Pairing a minibinder with the edge of an F5/8 type C domain

How does a small protein hold on to the exposed edge of a beta sheet? Backbone hydrogen bonds are available to almost any strand, but the side chains must suit a particular mixture of greasy and charged neighbours. Our target is an F5/8 type C domain-containing protein from Neopterygii, possibly a single domain of it, and our binder has 63 residues.

Here is the target: MITLSWLKNIIDDNTATFWMSTGMFPQEFIIRFAESMKIAHVTMHCYNVKTLKIEKSISDDATDFEPISEKEFEHIEGHLQTNNIPLVGTTATHLRFIVTSGYEHFISVHRVSVGG

And here is the starting binder: SSSFAELYLTYRFKPGGPGPSIDELKKIHENQLKNSKEFKSYKITPIKLSDYTIRFKIEIILN

Predicted complex (target, then binder):
């Protein structure tokens, strides 16, 4: 079982922008863990994200991804979106986050927390 | 042994559109990482995937 300490070790929580889109969709980022990780949830803090797909891989490389979740985030104009995405039963070496649409031309992701 | 994580951040630009340069994006991420107390060290490698797509590979050693 992955603990909250693993979350702190992966993601900076000082509110700086983690990743910002450049106005083209889809946009993606990938997190690779040091070893295979059992994942119960992901918490995402962002602006203007509408549709998110999450994929996983169990490969050593960032290959062979399979879809595990798709969510539509509530629009909170001018305010931080906080979304907890349950992923119970997920074991992965990589998580791929695909923002397929947004509520504005630009979106930003400020924090991603992965918990087991 | 030290724990590590790798991040792959992919940026897609509009053809002919204004946007931050590769150097500006790299500096933004460097500032984010150097200001964090969670990381022992980091390395940022830009990877040009096409004329309008760049990926940053960010290798992080955790405390």

Every structure and binding outcome here is predicted in silico, from a model's assessment of the interface, and none is measured.

At the start, the binder's first strand pairs with the target: its Phe4, Glu6, Tyr8 and Thr10 make backbone hydrogen bonds with target Ala34, Arg32, Ile30 and Glu28, respectively. Each round makes replacements in the best design so far, and they carry forward only if the prediction improves.

We begin with Tyr8Asp + Gln32Leu + Glu38Asp, and computed binding falls steeply. Binder Tyr8 had rested against target Ile30, while the other two residues made little or no contact. The model finds no reliable pose for the variant, so losing the ring is a plausible but unproven cause.

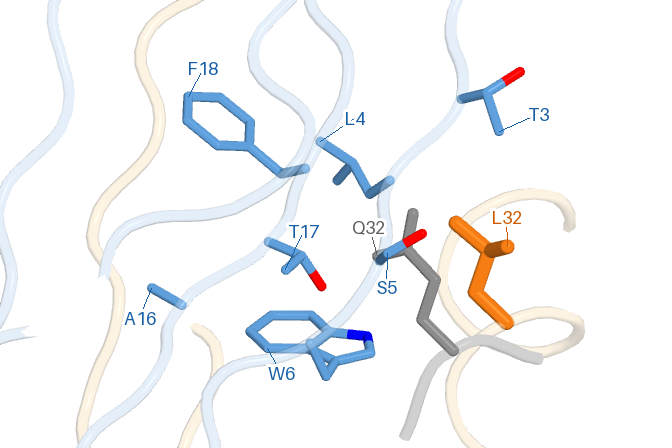
Gln32Leu near target Ala16 and Thr17, with the old side chain gray, the new one orange and target residues blue. The close-ups each come from a single predicted structure, whose polar contacts are dashed; a bond that most other predictions lack is treated as absent in the text.

Round two, Thr10Phe + Arg12Pro, is predicted to be severely damaging. Binder Thr10 had paired with target Glu28, and binder Arg12 lay against target Met24 and Pro26. A bulky ring or a proline could distort this end of the strand, but the new pose is too uncertain to say.

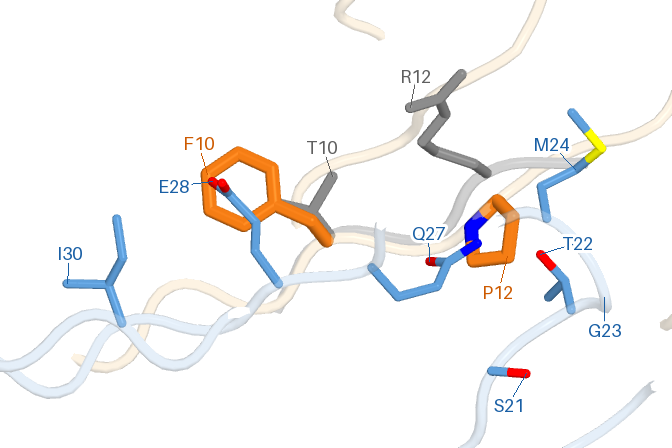
Thr10Phe + Arg12Pro, laid onto the earlier pose, near target Met24 and Glu28.

With Tyr8Pro + Glu38Ala, the design is far less likely to bind, by the model. No convincing complex forms. Proline has no amide hydrogen to donate, so it probably disrupts the backbone pairing with target Ile30, besides removing the ring.

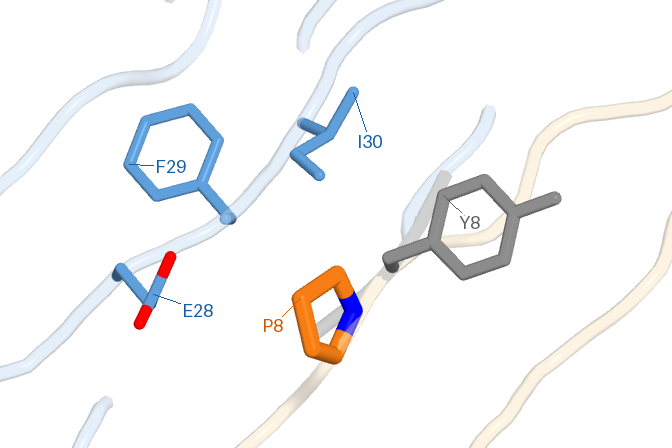
Tyr8Pro beside target Phe29 and Ile30.

Next, Leu7Met + Leu9Phe + Glu38Asp is predicted to be tolerated, without a gain. The pose shifts, and binder Phe9 reaches target Trp6 and Trp19 as well as Phe29, while binder Met7 only grazes target Ile31, where leucine had packed. These changes may cancel.

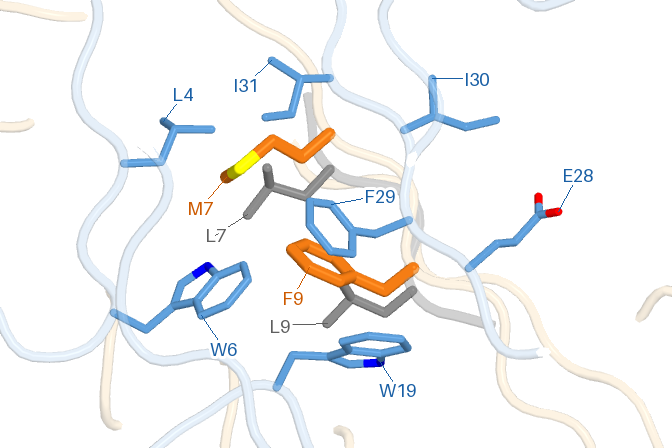
Leu7Met + Leu9Phe among target Trp6, Trp19, Phe29 and Ile31.

In round five, Glu6Tyr + Thr10Ser + Glu38Met lowers computed binding. Binder Glu6 had formed a salt bridge with target Arg32, which neutral tyrosine cannot reproduce. That may be the cost, although the variant has no dependable pose to inspect.

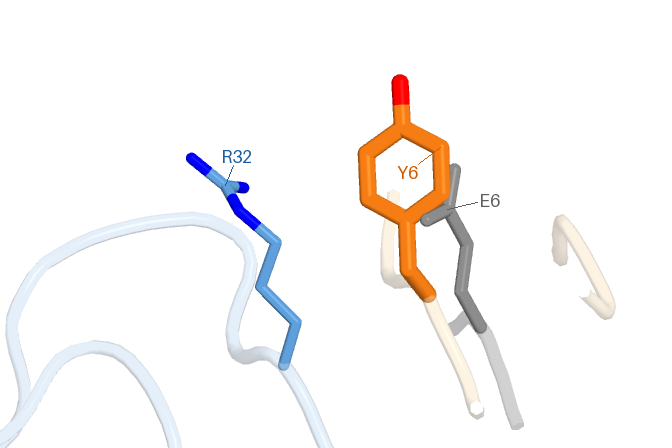
Glu6Tyr beside target Arg32.

Glu38Asp + Leu62Lys leaves computed binding about level. Neither binder position had a steady contact. In a shifted pose, the new lysine brushes target Asp12 and Asn14, and binder Phe4 stops packing against target Ala34. We stay with the starting design.

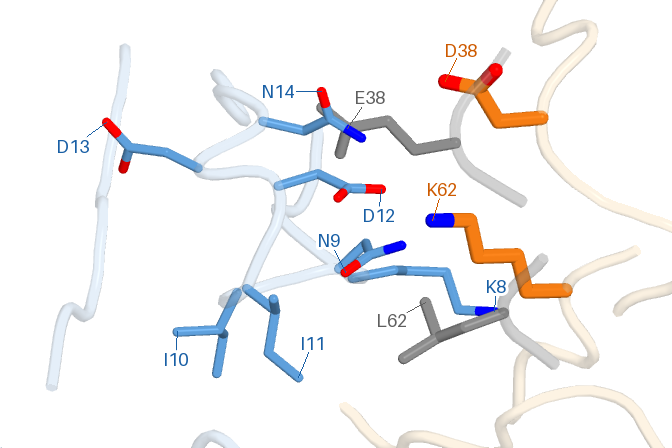
Glu38Asp + Leu62Lys with target Asn9, Asp12 and Asn14.

Round seven, Phe4Glu + Leu7Met + Phe39Leu, is predicted to be neutral. As the binder moves, its position 4 loses the backbone bond to target Ala34, but its Met7 settles against target Trp6, Phe18 and Ile31, perhaps compensating.

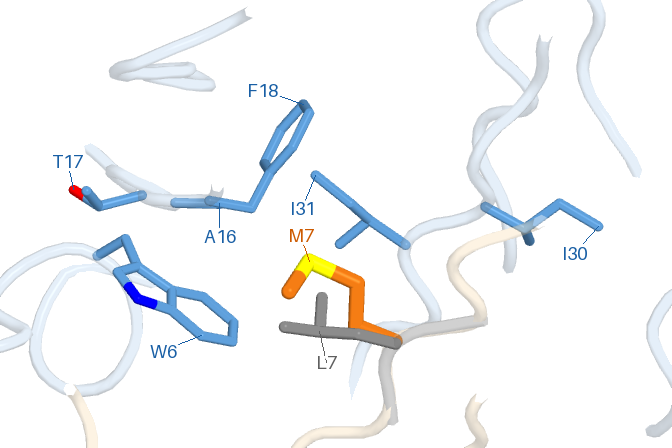
Leu7Met among target Trp6, Phe18 and Ile31.

Now take Ala5Val + Thr10Ile: computed binding goes up. Binder Ile10 keeps the backbone bond to target Glu28 and adds packing against it, while binder Val5 makes only glancing contacts. The pose shifts, and target Glu28 changes its salt-bridge partner from binder Arg55 to binder Arg12. Both new side chains are nonpolar and beta-branched, which suits a strand, though we cannot divide the credit. This becomes the best design so far.

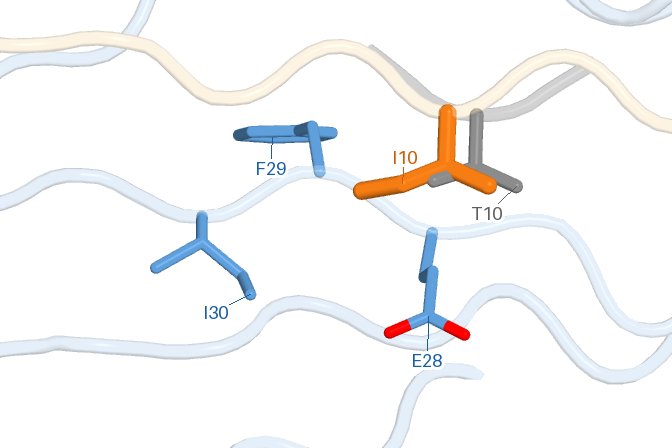
Thr10Ile beside target Glu28, Phe29 and Ile30.

On that background, Tyr8Gln + Arg12Tyr + Phe39Val is predicted to be damaging. Binder Gln8 keeps the backbone bond to target Ile30 but loses the packing. Binder Tyr12 offers target Glu28 a hydrogen bond in place of a salt bridge, and binder Val39 gives up phenylalanine's contact with target Trp6. Backbone pairing alone seems insufficient.

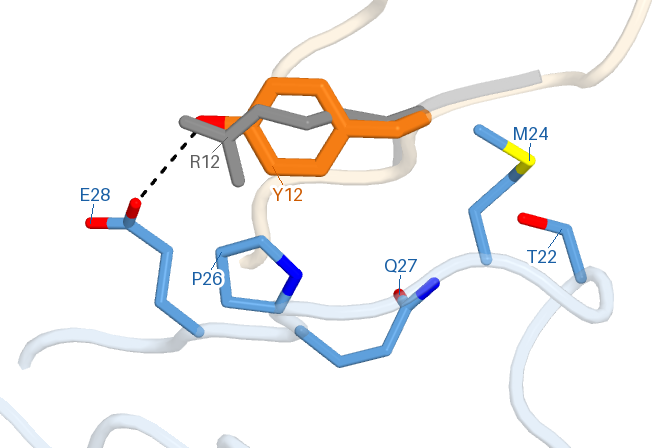
Arg12Tyr near target Thr22 and Glu28.

In round ten, Leu9Glu + Ser36Thr + Glu38Asn sends computed binding sharply down. Binder Leu9 had nestled among target Phe18, Trp19 and Phe29; glutamate keeps only the tryptophan of those three, in a shifted pose. Putting a charge among these rings is probably costly, though binder position 38 also loses its hydrogen bond to target Ser5.

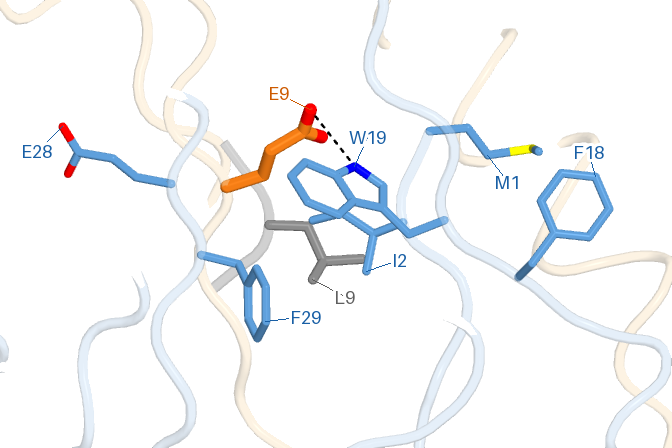
Leu9Glu near target Phe18, Trp19 and Phe29.

With Pro15Glu + Glu38Ile, the design is about as likely to bind, by the model. Binder position 15 has no steady partner before or after, and position 38 trades its hold on target Ser5 for packing against target Lys8. Neither replacement is kept.

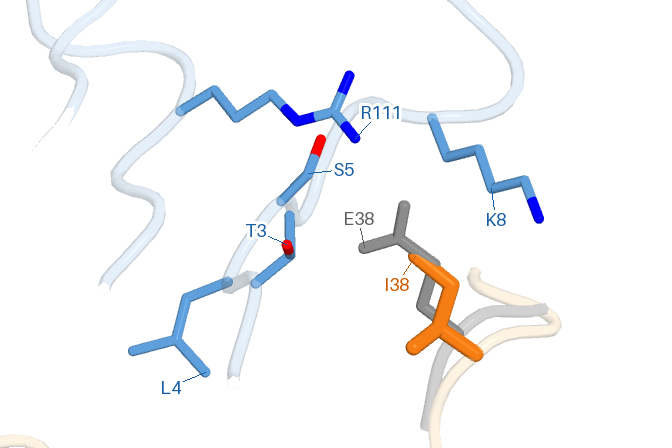
Glu38Ile near target Ser5 and Lys8.

Val5Ala + Tyr11Phe + Arg12Lys is predicted to be very damaging. Binder Tyr11 had leaned on target Trp19 and Thr22, whereas phenylalanine finds no lasting contact. Binder Lys12 touches target Met24 but lacks arginine's links to target Thr22 and Glu28. Together with the return to alanine, these conservative changes add up to a large loss.

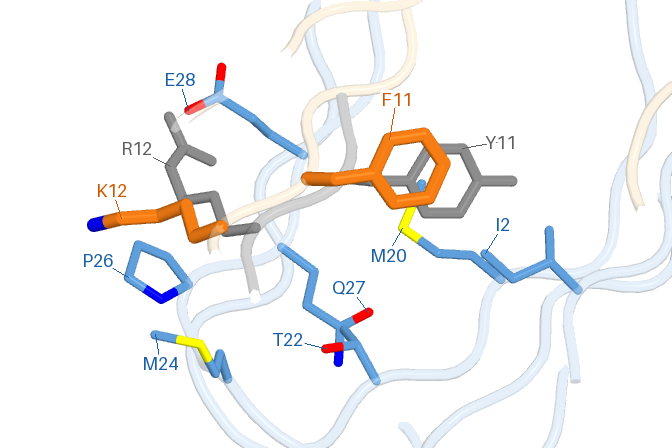
Tyr11Phe + Arg12Lys near target Thr22, Met24 and Glu28.

Round thirteen, Arg12Asn + Lys14Ala, is predicted to be tolerated, though no better. The salt bridge to target Glu28 goes, and binder Ala14 only skims target Met24, where lysine had packed. Binder Asn12 hydrogen-bonds to the backbone of target Pro26, which may compensate. The salt bridge therefore looks dispensable here.

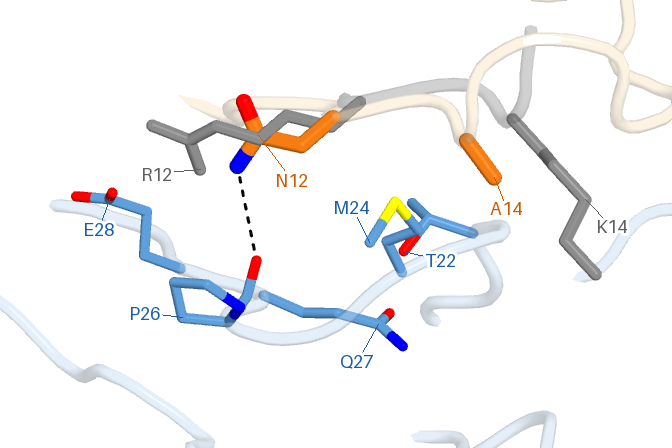
Arg12Asn + Lys14Ala near target Met24, Pro26 and Glu28.

For Leu9Phe + Ile10Phe + Arg12Ile, computed binding goes down. Both phenylalanines keep their predecessors' partners, and binder Phe10 adds target Ile30. Binder Ile12 loses the salt bridge but gains contacts with target Met24 and Gln27. The contacts do not clearly explain the decline.

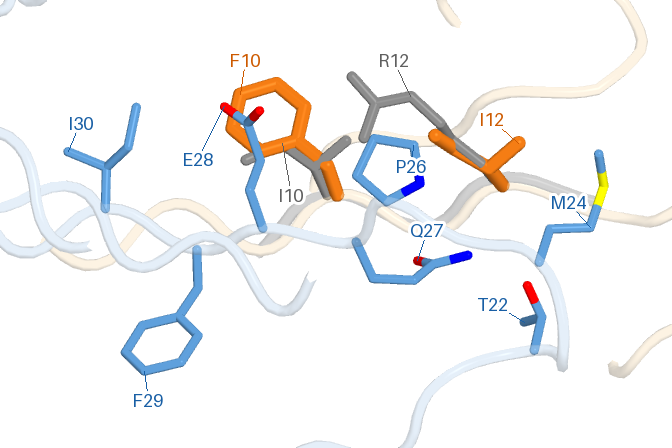
Ile10Phe + Arg12Ile near target Met24, Glu28 and Ile30.

Glu6Leu + Arg12Met makes the design much less likely to bind, by the model. The old side chains formed salt bridges with target Arg32 and Glu28, and the variant cannot be placed with confidence. Removing both charges may leave too little to hold the strand in register.

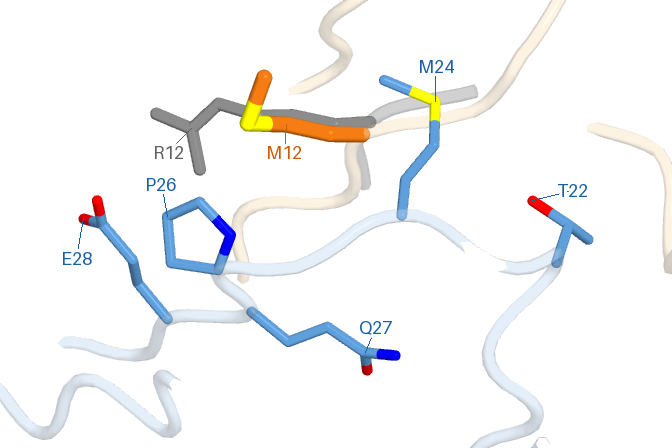
Arg12Met near target Thr22 and Glu28.

In round sixteen, Leu9Tyr + Tyr11Asp + Pro15Val brings a large drop in computed binding. Binder Tyr9 hydrogen-bonds to target Trp6 but leaves target Phe18, and binder Asp11 bonds to target Thr22 without the old ring's packing on target Trp19. The pose shifts, and binder residues 12 to 14 lose contacts with the target's loop. Added polarity may suit this aromatic patch poorly.

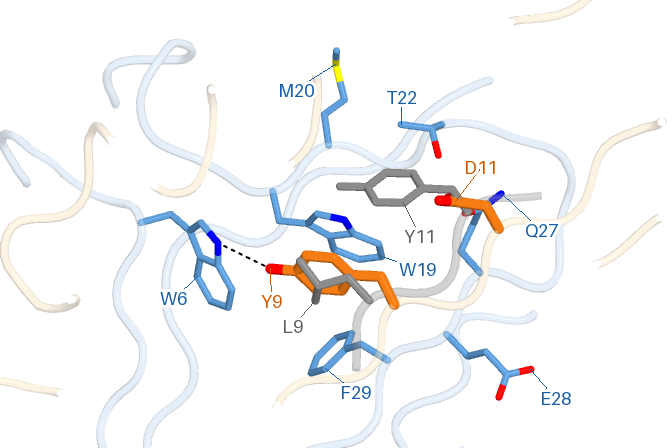
Leu9Tyr + Tyr11Asp among target Trp6, Trp19, Thr22 and Phe29.

Next comes Phe13Ser + Leu33Ala, which is predicted to be advantageous. The smaller side chains give up packing on target Thr22 and Trp6, respectively. But the binder resettles: its Arg12 pairs backbone to backbone with target Met24, its Tyr11 meets target Gly23, and its Leu7 moves from target Ile31 to Phe29. Trimming bulk may permit a better fit. This is now the best design so far.

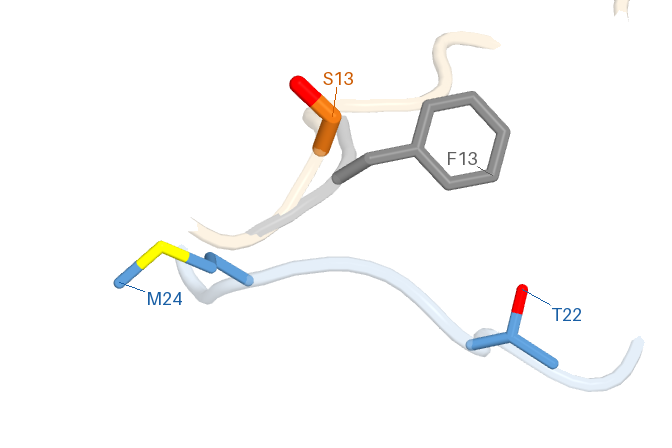
Phe13Ser near target Thr22 and Met24.

With Phe4Tyr + Asn35Ser + Glu38Leu, the design is more likely to bind, by the model. Where asparagine made only faint contacts, binder Ser35 hydrogen-bonds to the backbone of target Trp6 and rests against target Lys8. Binder Leu38 gives up a salt bridge with target Arg111 but lies along target Thr3, Leu4 and Ser5, and binder Tyr4 exchanges a backbone bond to target Ala34 for packing. A closer fit near the target's amino terminus may explain the gain, and all three replacements are kept.

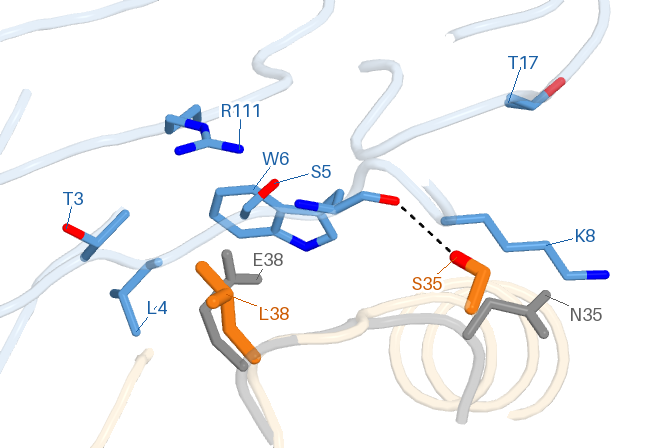
Asn35Ser + Glu38Leu near target Thr3, Leu4, Ser5, Trp6 and Lys8.

The overall best thus carries Phe4Tyr + Ala5Val + Thr10Ile + Phe13Ser + Leu33Ala + Asn35Ser + Glu38Leu. Its interface is confidently modelled, and it is predicted to be far more likely to bind than the start.

Here is its sequence: SSSYVELYLIYRSKPGGPGPSIDELKKIHENQAKSSKLFKSYKITPIKLSDYTIRFKIEIILN

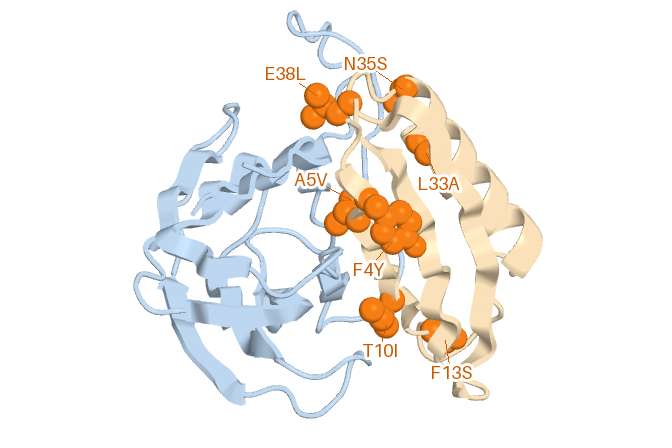
The whole final complex, with the target pale blue, the binder pale orange and side chains that differ from the start as orange spheres.

So what does this target want? The predictions favor a binder strand whose positions 6, 8 and 10 pair with target Arg32, Ile30 and Glu28, carrying glutamate at 6 for the salt bridge, and tyrosine at 8 and isoleucine at 10 for packing. They favor nonpolar side chains at binder positions 7 and 9, tyrosine at 11, and at 12 an arginine, or possibly an asparagine, able to hydrogen-bond to the backbone of target Pro26. Beyond that strand, they favor small binder residues at 13 and 33, with serine at 35 and leucine at 38 against the target's amino-terminal stretch.

Because the replacements came in groups, each preference is an inference. With that caution, the predictions argue against proline in the pairing strand, acidic residues at binder positions 8, 9 and 11, and giving up the negative charge that faces target Arg32.